Editing an antibody against a ChsH2 OB-fold protein

The target is a ChsH2 C-terminal OB-fold domain-containing protein from Bacillales, and the sequence used may be just one domain of it. The binder is an antibody Fv.

Target sequence: MKVYQCAHCEYASVSSKYRCPSCGTGSLQEQEVSSKGSVYSYTDIHIAPAEFAHLAPYTVVLVQLDEAKVKVTVRMNSEVSIGDAVDLDHVENGAYVYTK

Starting design: VH: EVQLQQSGAELVKAGASVKLSCPASGLTSTISFSHWVKQRPEQGLEWIGRINTKNGDTKFDPKFQGKATITADTSSNTAYLQLSSLTSEDTAVYYCARIDSDYFNYWGQGTTLTVSS VL: DIQMTQSSSSFSVSLGDRVTITCKATEDIDYAVAWYQQKPGSAPRLLISGASSLQTGVPSRFSGSGSGKDYTLSITSLQTEDVATYYCQQLYSIILTFGGGTKLEIK

In silico complex, binder last:
Amino acid sequence: MKVYQCAHCEYASVSSKYRCPSCGTGSLQEQEVSSKGSVYSYTDIHIAPAEFAHLAPYTVVLVQLDEAKVKVTVRMNSEVSIGDAVDLDHVENGAYVYTK
Amino acid sequence: EVQLQQSGAELVKAGASVKLSCPASGLTSTISFSHWVKQRPEQGLEWIGRINTKNGDTKFDPKFQGKATITADTSSNTAYLQLSSLTSEDTAVYYCARIDSDYFNYWGQGTTLTVSS
Amino acid sequence: DIQMTQSSSSFSVSLGDRVTITCKATEDIDYAVAWYQQKPGSAPRLLISGASSLQTGVPSRFSGSGSGKDYTLSITSLQTEDVATYYCQQLYSIILTFGGGTKLEIK
């Protein structure tokens, strides 16, 4: 999994940023990290926007990665609890799909 | 809470090398950055460089290229500063420091290096 | 490299004074400035991050301001424990640099 890692501190983001919000540097670097993490929070989706309606019901999960100080928004199709160990299963239409 | 416990004072002869250590505790990720800062007696702070402790990537102030080498041991969460070809100009206190969510908010206690003739 | 210049290396001050320390960068650093306090024999202590954000536990008599290339640390009603050396630092660049420091001394 690719993240944008601050060149000076542990801050990381899944999206490119102009500056690190932690230390103000203009240097963020792409870095490969493990996709393994733990469930931080989640929301069950029963009625999705039209373009995703065929995927409902599903769960939107915020995953805290083990290797980097970043939370990733992912989809899961199974029941989850906060603190569950999870990992990337596949990428579908640009979305990360995670499983236990 | 991050804690930085630097190695003890060093007295080393000119022309030799020295390796200073900065073990860290309380880290919350395997990707971390260790920075080194020099302060000569009665003088200001100078940033030497830093290492990404996961992949070993370093950046240095050009003034320290060829003088300083920064390494890390991920298994012990320890960063190292090695100084070569020591002269009296290298007599200083050396700090390790880290940025944890908000600028350099964690500093080691400093290691005093004295270079004798 | 971005250089940071503190206009004065020392100030003679009295208790209760308002003190202003300035720092000028050679390039726009977009608020990526920290201010540190250092007392003899101790590591620097972070006072202000992001040009104006006061660190937890730092007295409210300390404040930071500025933009672009010009930044300021202010101390209102100077106390005995504020006698120290103060450094600015830019973190905008991949090469980090400190100002030369400003030492406060009691008259």

The site takes in the target's loops at Ala7 to Glu10, Tyr18 to Ser27 and Asp66 to Lys69, along with strand residues such as Gln5 and Gln31. Binder residues carry the prefix H: for the heavy chain or L: for the light, while target residues have none. Numbering is sequential along each chain.

All structures and effects reported here come from computational prediction of the interface, not from measurement. Each variant is compared with the parent sequence, meaning the best design so far.

Variant 1. H:F33K with H:D102E ranks lower than the parent sequence. In CDR-H1, H:Phe33 lies against Gln5, Ala7, His8 and Cys9, whereas H:Asp102 in CDR-H3 only grazes Ser22. The variant cannot be placed reliably on the target. Trading a broad ring for a flexible, charged chain is the likelier cause, though the edits are not separated.

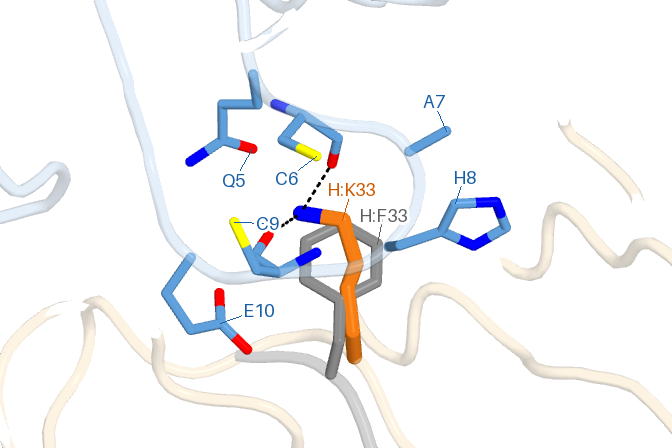
H:F33K beside target residues Gln5 to Glu10, with the old side chain gray, the new one orange and the target's residues blue. The close-ups each come from a single predicted structure, whose polar contacts are dashed; only those that persist from model to model count as bonds in the text.

Variant 2. Predicted binding is reduced by H:T28I, H:D102H and L:I94V together. The two heavy-chain positions sit at the fringe of the interface, and L:Ile94 in CDR-L3 hydrogen-bonds to His8 through its backbone, which valine could also do. The new binding mode is uncertain, and the old contacts do not explain the loss.

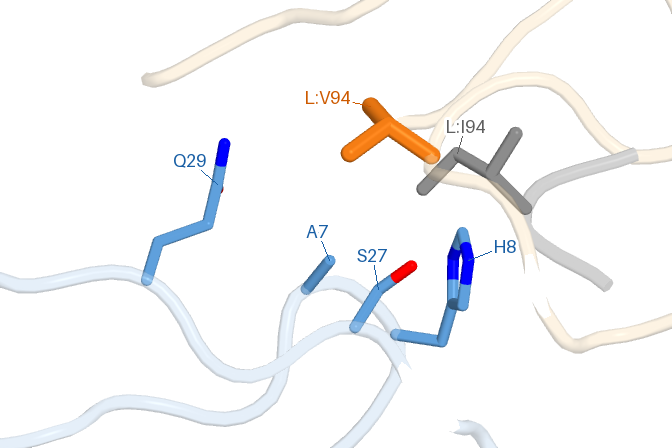
L:I94V with target residues Ala7, His8, Ser27 and Gln29.

Variant 3. With H:R50I alone, computed binding goes down. H:Arg50 in CDR-H2 donates a hydrogen bond to the backbone of Ala7. An isoleucine side chain is shorter and has no donor, so although no dependable structure emerges, losing that bond is a reasonable explanation.

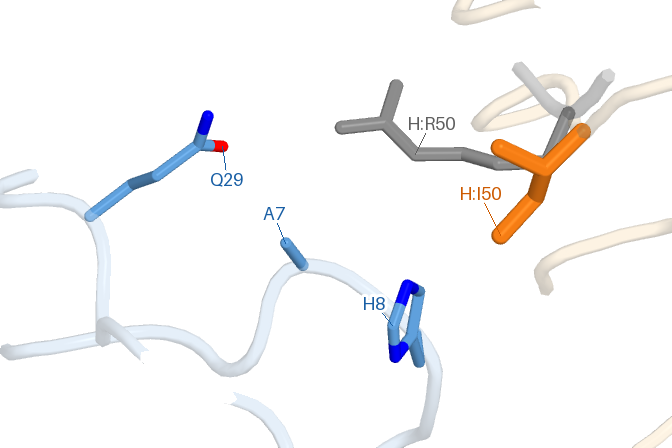
H:R50I near target residues Ala7, His8 and Gln29.

Variant 4. The pair L:A32V and L:L91T gives lower predicted affinity. L:Ala32 in CDR-L1 rests on Gly24, and the backbone of L:Leu91 in CDR-L3 bonds to Thr25. Both replacements branch close to the main chain and might crowd this close approach, but the variant's position is too uncertain to tell.

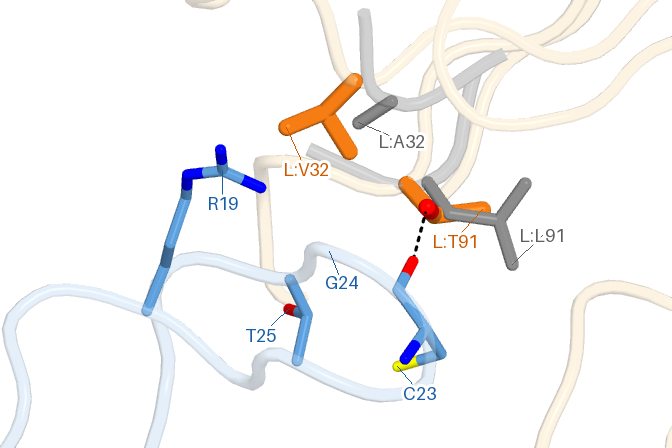
L:L91T and L:A32V with target residues Arg19, Cys23, Gly24 and Thr25.

Variant 5. Combining H:S32P, H:Y103K and L:Y92L lowers the ranking. In the parent, H:Ser32 touches Glu10 and H:Tyr103 covers Ser22 and Cys23. L:Tyr92 hydrogen-bonds to Tyr18, leans on Arg19 and uses its backbone to hold Thr25 and Gly26. The prediction settles on no clear arrangement. Removing both rings while stiffening CDR-H1 with proline leaves several possible causes.

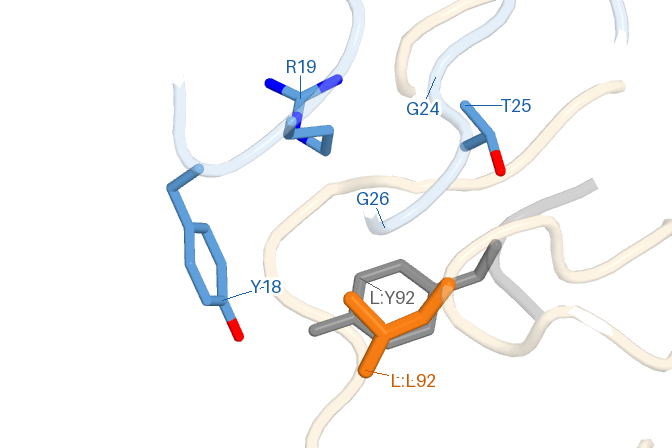
L:Y92L among target residues Tyr18, Arg19 and Gly24 to Gly26.

Variant 6. L:D30I plus L:I94P reduces predicted binding. L:Asp30 in CDR-L1 forms a salt bridge with Arg19, which isoleucine cannot make. Proline lacks an amide hydrogen and restricts the backbone, so it may disturb the bond from L:94 to His8. Either could matter, and there is no trustworthy model of the complex to decide between them.

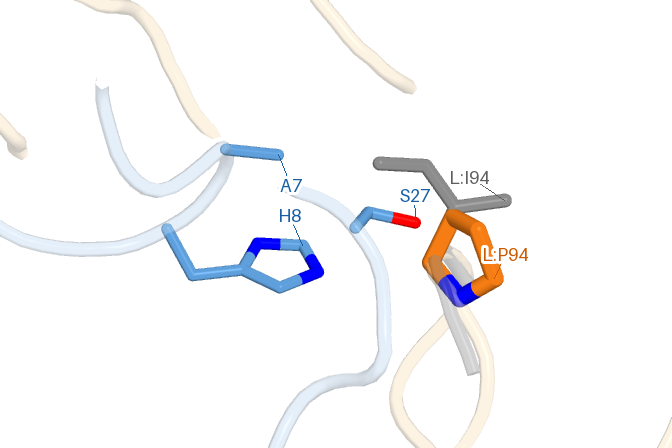
L:I94P laid onto the parent's pose, with target residues Ala7, His8 and Ser27.

Variant 7. Computed binding goes down sharply with H:H35S, H:D100W and L:D30E. H:His35 both stacks against His8 and bonds to its backbone, and serine is probably too short to do the same. H:Asp100 in CDR-H3 sits near the like-charged Glu10 but pairs with Lys69, a salt bridge unavailable to tryptophan. Glutamate at L:30 keeps the charge facing Arg19 while lengthening its reach. With the placement unresolved, these remain possible contributions.

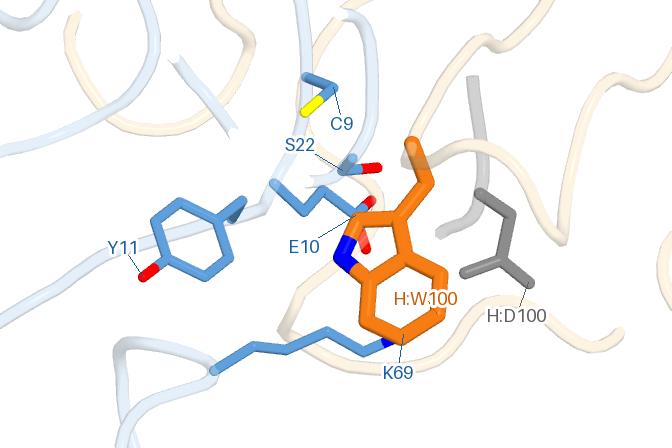
H:D100W overlaid on the parent's pose, with target residues Cys9, Glu10, Tyr11, Ser22 and Lys69.

Variant 8. H:S32N together with L:A32N ranks far lower. The original small side chains lie against Glu10 and Gly24, respectively. Asparagine adds bulk and an amide that needs hydrogen-bond partners, which may suit a tight space poorly. That is an inference from the parent, since the variant has no well-defined fit.

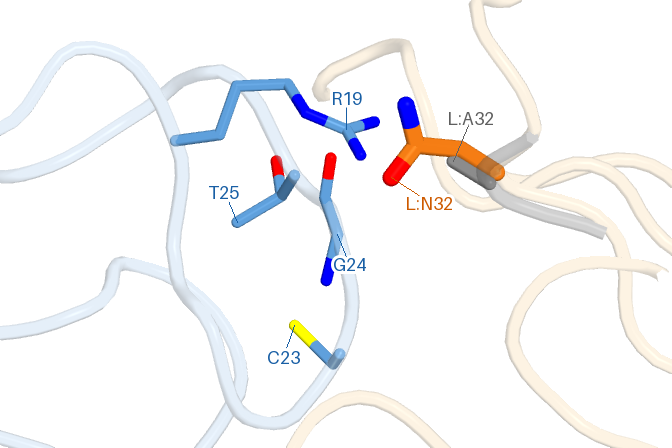
L:A32N superposed on the parent's pose, with target residues Arg19 and Cys23 to Thr25.

Variant 9. Predicted binding is improved by H:S34T with L:Y92W, and this becomes the parent sequence. H:34 makes no lasting target contact before or after. L:Trp92 gives up tyrosine's hydrogen bond to Tyr18 but spreads over Tyr18, Arg19, Thr25 and Gly26, keeping its backbone bonds and adding one to Ser27. Nearby, the backbone of L:Ile94 also bonds to Ser27. H:Phe33 reaches Glu10, while H:Ile31 leaves Gln5, H:Trp47 leaves His8 and H:Lys54 loses its salt bridge to Glu67. The larger ring plausibly covers the loop better, though an indirect effect of H:Thr34 cannot be excluded.

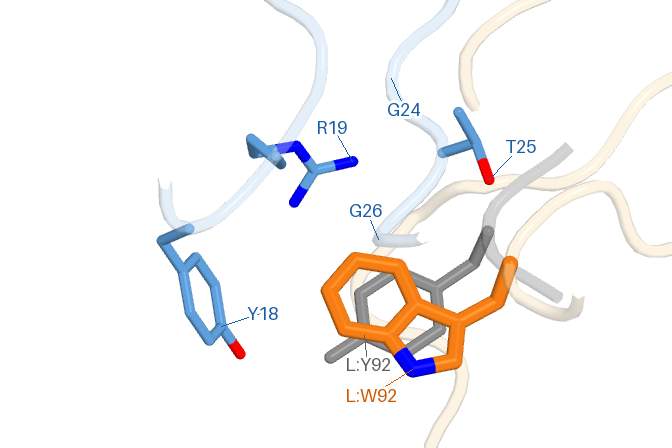
L:Y92W with target residues Tyr18, Arg19 and Gly24 to Gly26.

Variant 10. On its own, H:S32R lowers predicted affinity. Arginine might seem a natural partner for Glu10, yet it only brushes that residue, as serine does, and forms no salt bridge. The contacts do not account for the drop, but the extra bulk may be hard to accommodate in CDR-H1.

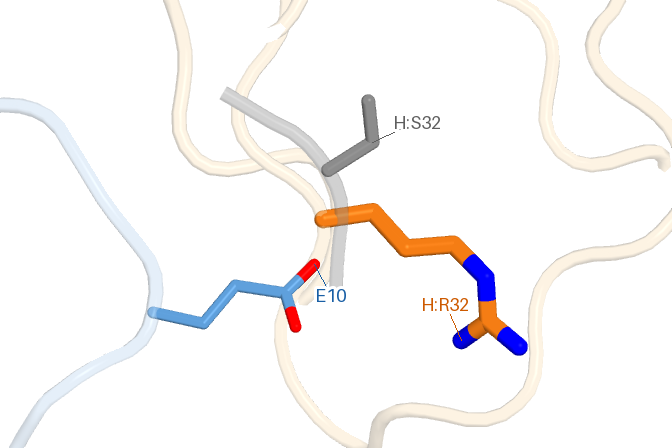
H:S32R next to target residue Glu10.

Variant 11. L:L91M, L:W92Y and L:I94E make the design rank much lower. All three CDR-L3 positions use their backbones to grip the stretch from Thr25 to Ser27. The edits shrink the central ring and introduce a charge, and the complex is no longer predicted with confidence. The side chains may help shape this backbone, but no single edit can be blamed.

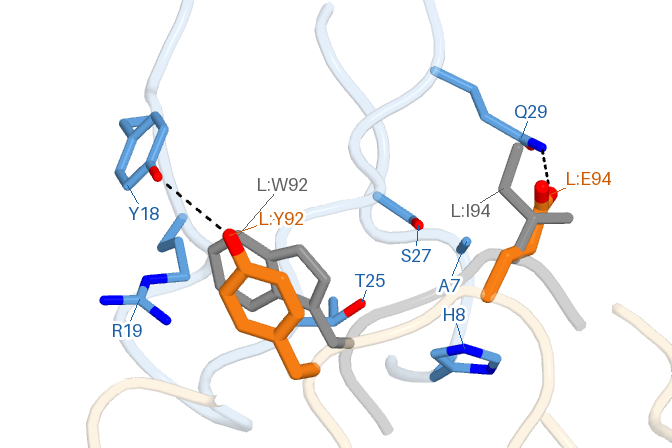
L:W92Y and L:I94E with target residues Ala7, His8, Tyr18, Arg19, Thr25, Ser27 and Gln29.

Variant 12. Computed binding goes up with L:S93Y alone, and the edit is carried forward. This CDR-L3 residue keeps the same backbone hydrogen bond to His8, and the new ring gains no contact of its own. Farther away, H:Asn55 picks up a hydrogen bond to Gln31. The benefit may be indirect, perhaps through a steadier loop, as the local contacts do not explain it.

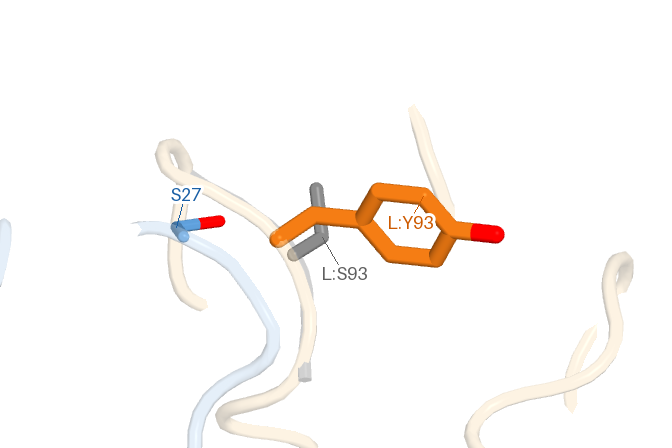
L:S93Y near target residue Ser27.

Variant 13. H:I31F leaves predicted binding essentially unchanged and is not adopted here. H:Ile31 has no steady partner in the parent, whereas phenylalanine settles against Glu10 and Asp66 to Lys69. Meanwhile H:Lys54 slips off Glu67, H:Asn55 loses Gln31, H:Ile99 leaves His8, and H:Asp100 moves near the like charge of Glu10. These changes may cancel, a reminder that new packing need not mean a net gain.

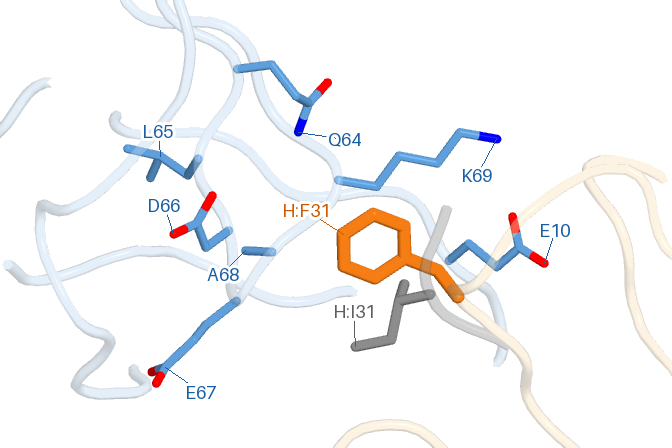
H:I31F with target residues Glu10 and Gln64 to Lys69.

Variant 14. Predicted affinity is much lower for H:I31V with H:S32R. H:Val31 rests on Glu10, and H:Tyr103 gains packing and a hydrogen bond at Cys23. H:Arg32 merely skims Glu10, Glu67 and Ala68 without pairing with either acid. Arginine is already unfavorable alone in variant 10, so it probably contributes, but the contacts leave the size of the loss unexplained.

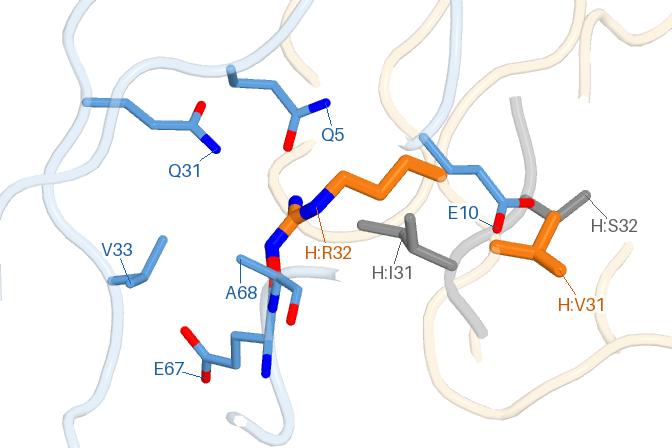
H:S32R and H:I31V with target residues Gln5, Glu10, Gln31, Val33, Glu67 and Ala68.

Variant 15. H:I31F, H:N52Q and H:Y103P together rank higher and give the new parent sequence. H:Phe31 lies along Asp66 to Lys69. In CDR-H2, where H:Asn52 now only grazes Gln5 and Gln31, the longer glutamine reaches Gln31 with a hydrogen bond. H:Pro103 stays at the edge of Cys23, like the tyrosine it replaces. H:Ser29 gains a bond to Glu10 and H:Phe33 packs against Ala7, although H:Asp100 again approaches Glu10, and the contacts of H:Lys54 with Glu67, H:Asn55 with Gln31 and L:Leu91 with His8 disappear. Since H:I31F alone is neutral, the gain appears to need at least one of its companions.

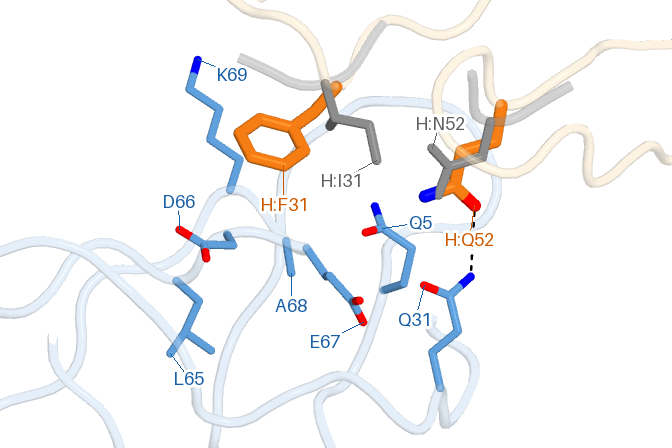
H:I31F and H:N52Q with target residues Gln5, Gln31 and Leu65 to Lys69.

Variant 16. The reversions H:F31I, H:Q52N and L:W92Y reduce predicted binding greatly. H:Ile31 reaches only Ala68, and H:Asn52 no longer holds Gln31. L:Tyr92 keeps the backbone bonds but loses the packing on Tyr18 and Thr25. The result supports the larger side chains as a group without showing which matters most.

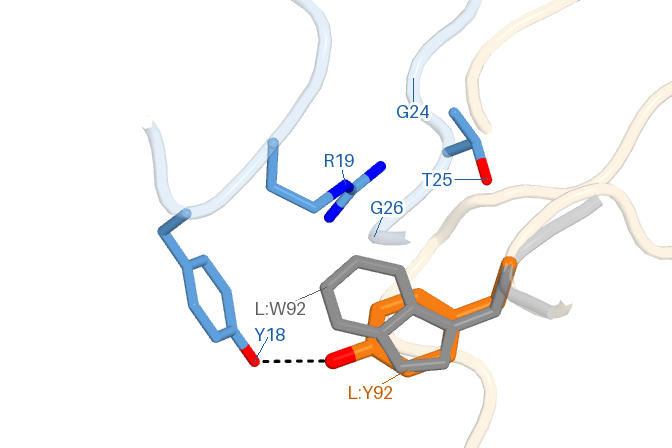
L:W92Y with target residues Tyr18, Arg19 and Gly24 to Gly26.

Variant 17. With H:S32G and L:A32G, computed binding stays about level, and the parent sequence is retained. H:32 still sits at the margin of Glu10, while L:32 keeps a light touch on Gly24 and loses one on Arg19. Neither original side chain seems to add much. Given the earlier, larger substitutions, staying small may be what counts here.

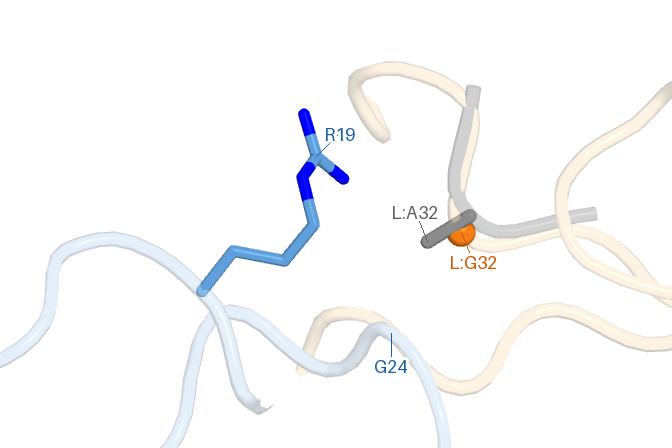
L:A32G beside target residues Arg19 and Gly24.

The best design overall is variant 15, carrying H:I31F, H:S34T, H:N52Q, H:Y103P, L:Y92W and L:S93Y. It ranks far higher than the starting design, and its interface is predicted with moderate confidence.

Final design: VH: EVQLQQSGAELVKAGASVKLSCPASGLTSTFSFTHWVKQRPEQGLEWIGRIQTKNGDTKFDPKFQGKATITADTSSNTAYLQLSSLTSEDTAVYYCARIDSDPFNYWGQGTTLTVSS VL: DIQMTQSSSSFSVSLGDRVTITCKATEDIDYAVAWYQQKPGSAPRLLISGASSLQTGVPSRFSGSGSGKDYTLSITSLQTEDVATYYCQQLWYIILTFGGGTKLEIK

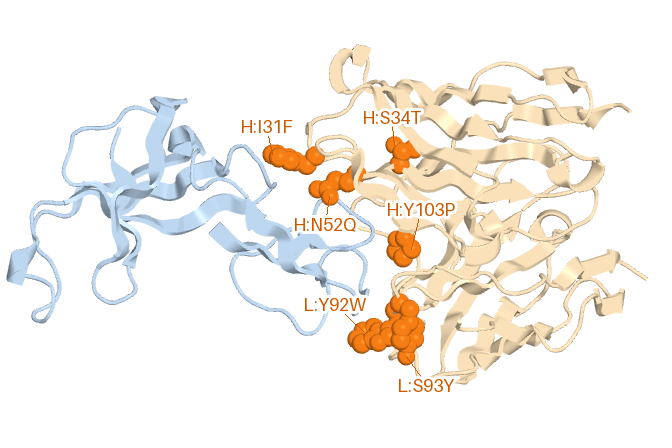
The whole final complex, with the target pale blue, the binder pale orange and side chains that differ from the start as orange spheres.

For this target, the predictions favor a binder that surrounds the His8 loop. H:Phe33 supplies an aromatic face, H:Ile99 and L:Leu96 add nonpolar packing, and H:His35 and H:Arg50 bond to the target's backbone. H:Arg98 pairs with Glu10, and the acidic L:Asp30 with Arg19. On one flank, the favored arrangement is a broad ring at L:92, with the CDR-L3 backbone bonded along Thr25 to Ser27 and tyrosine at L:93. On the other, it is phenylalanine at H:31 over Asp66 to Lys69, combined with glutamine at H:52 reaching Gln31, in a design that also has proline at H:103.

The predictions argue most directly against isoleucine at H:50 and arginine at H:32. Evidence from combined edits also advises against enlarging L:32, removing the rings at H:33, H:35 or L:92, and replacing L:Asp30 or L:Ile94.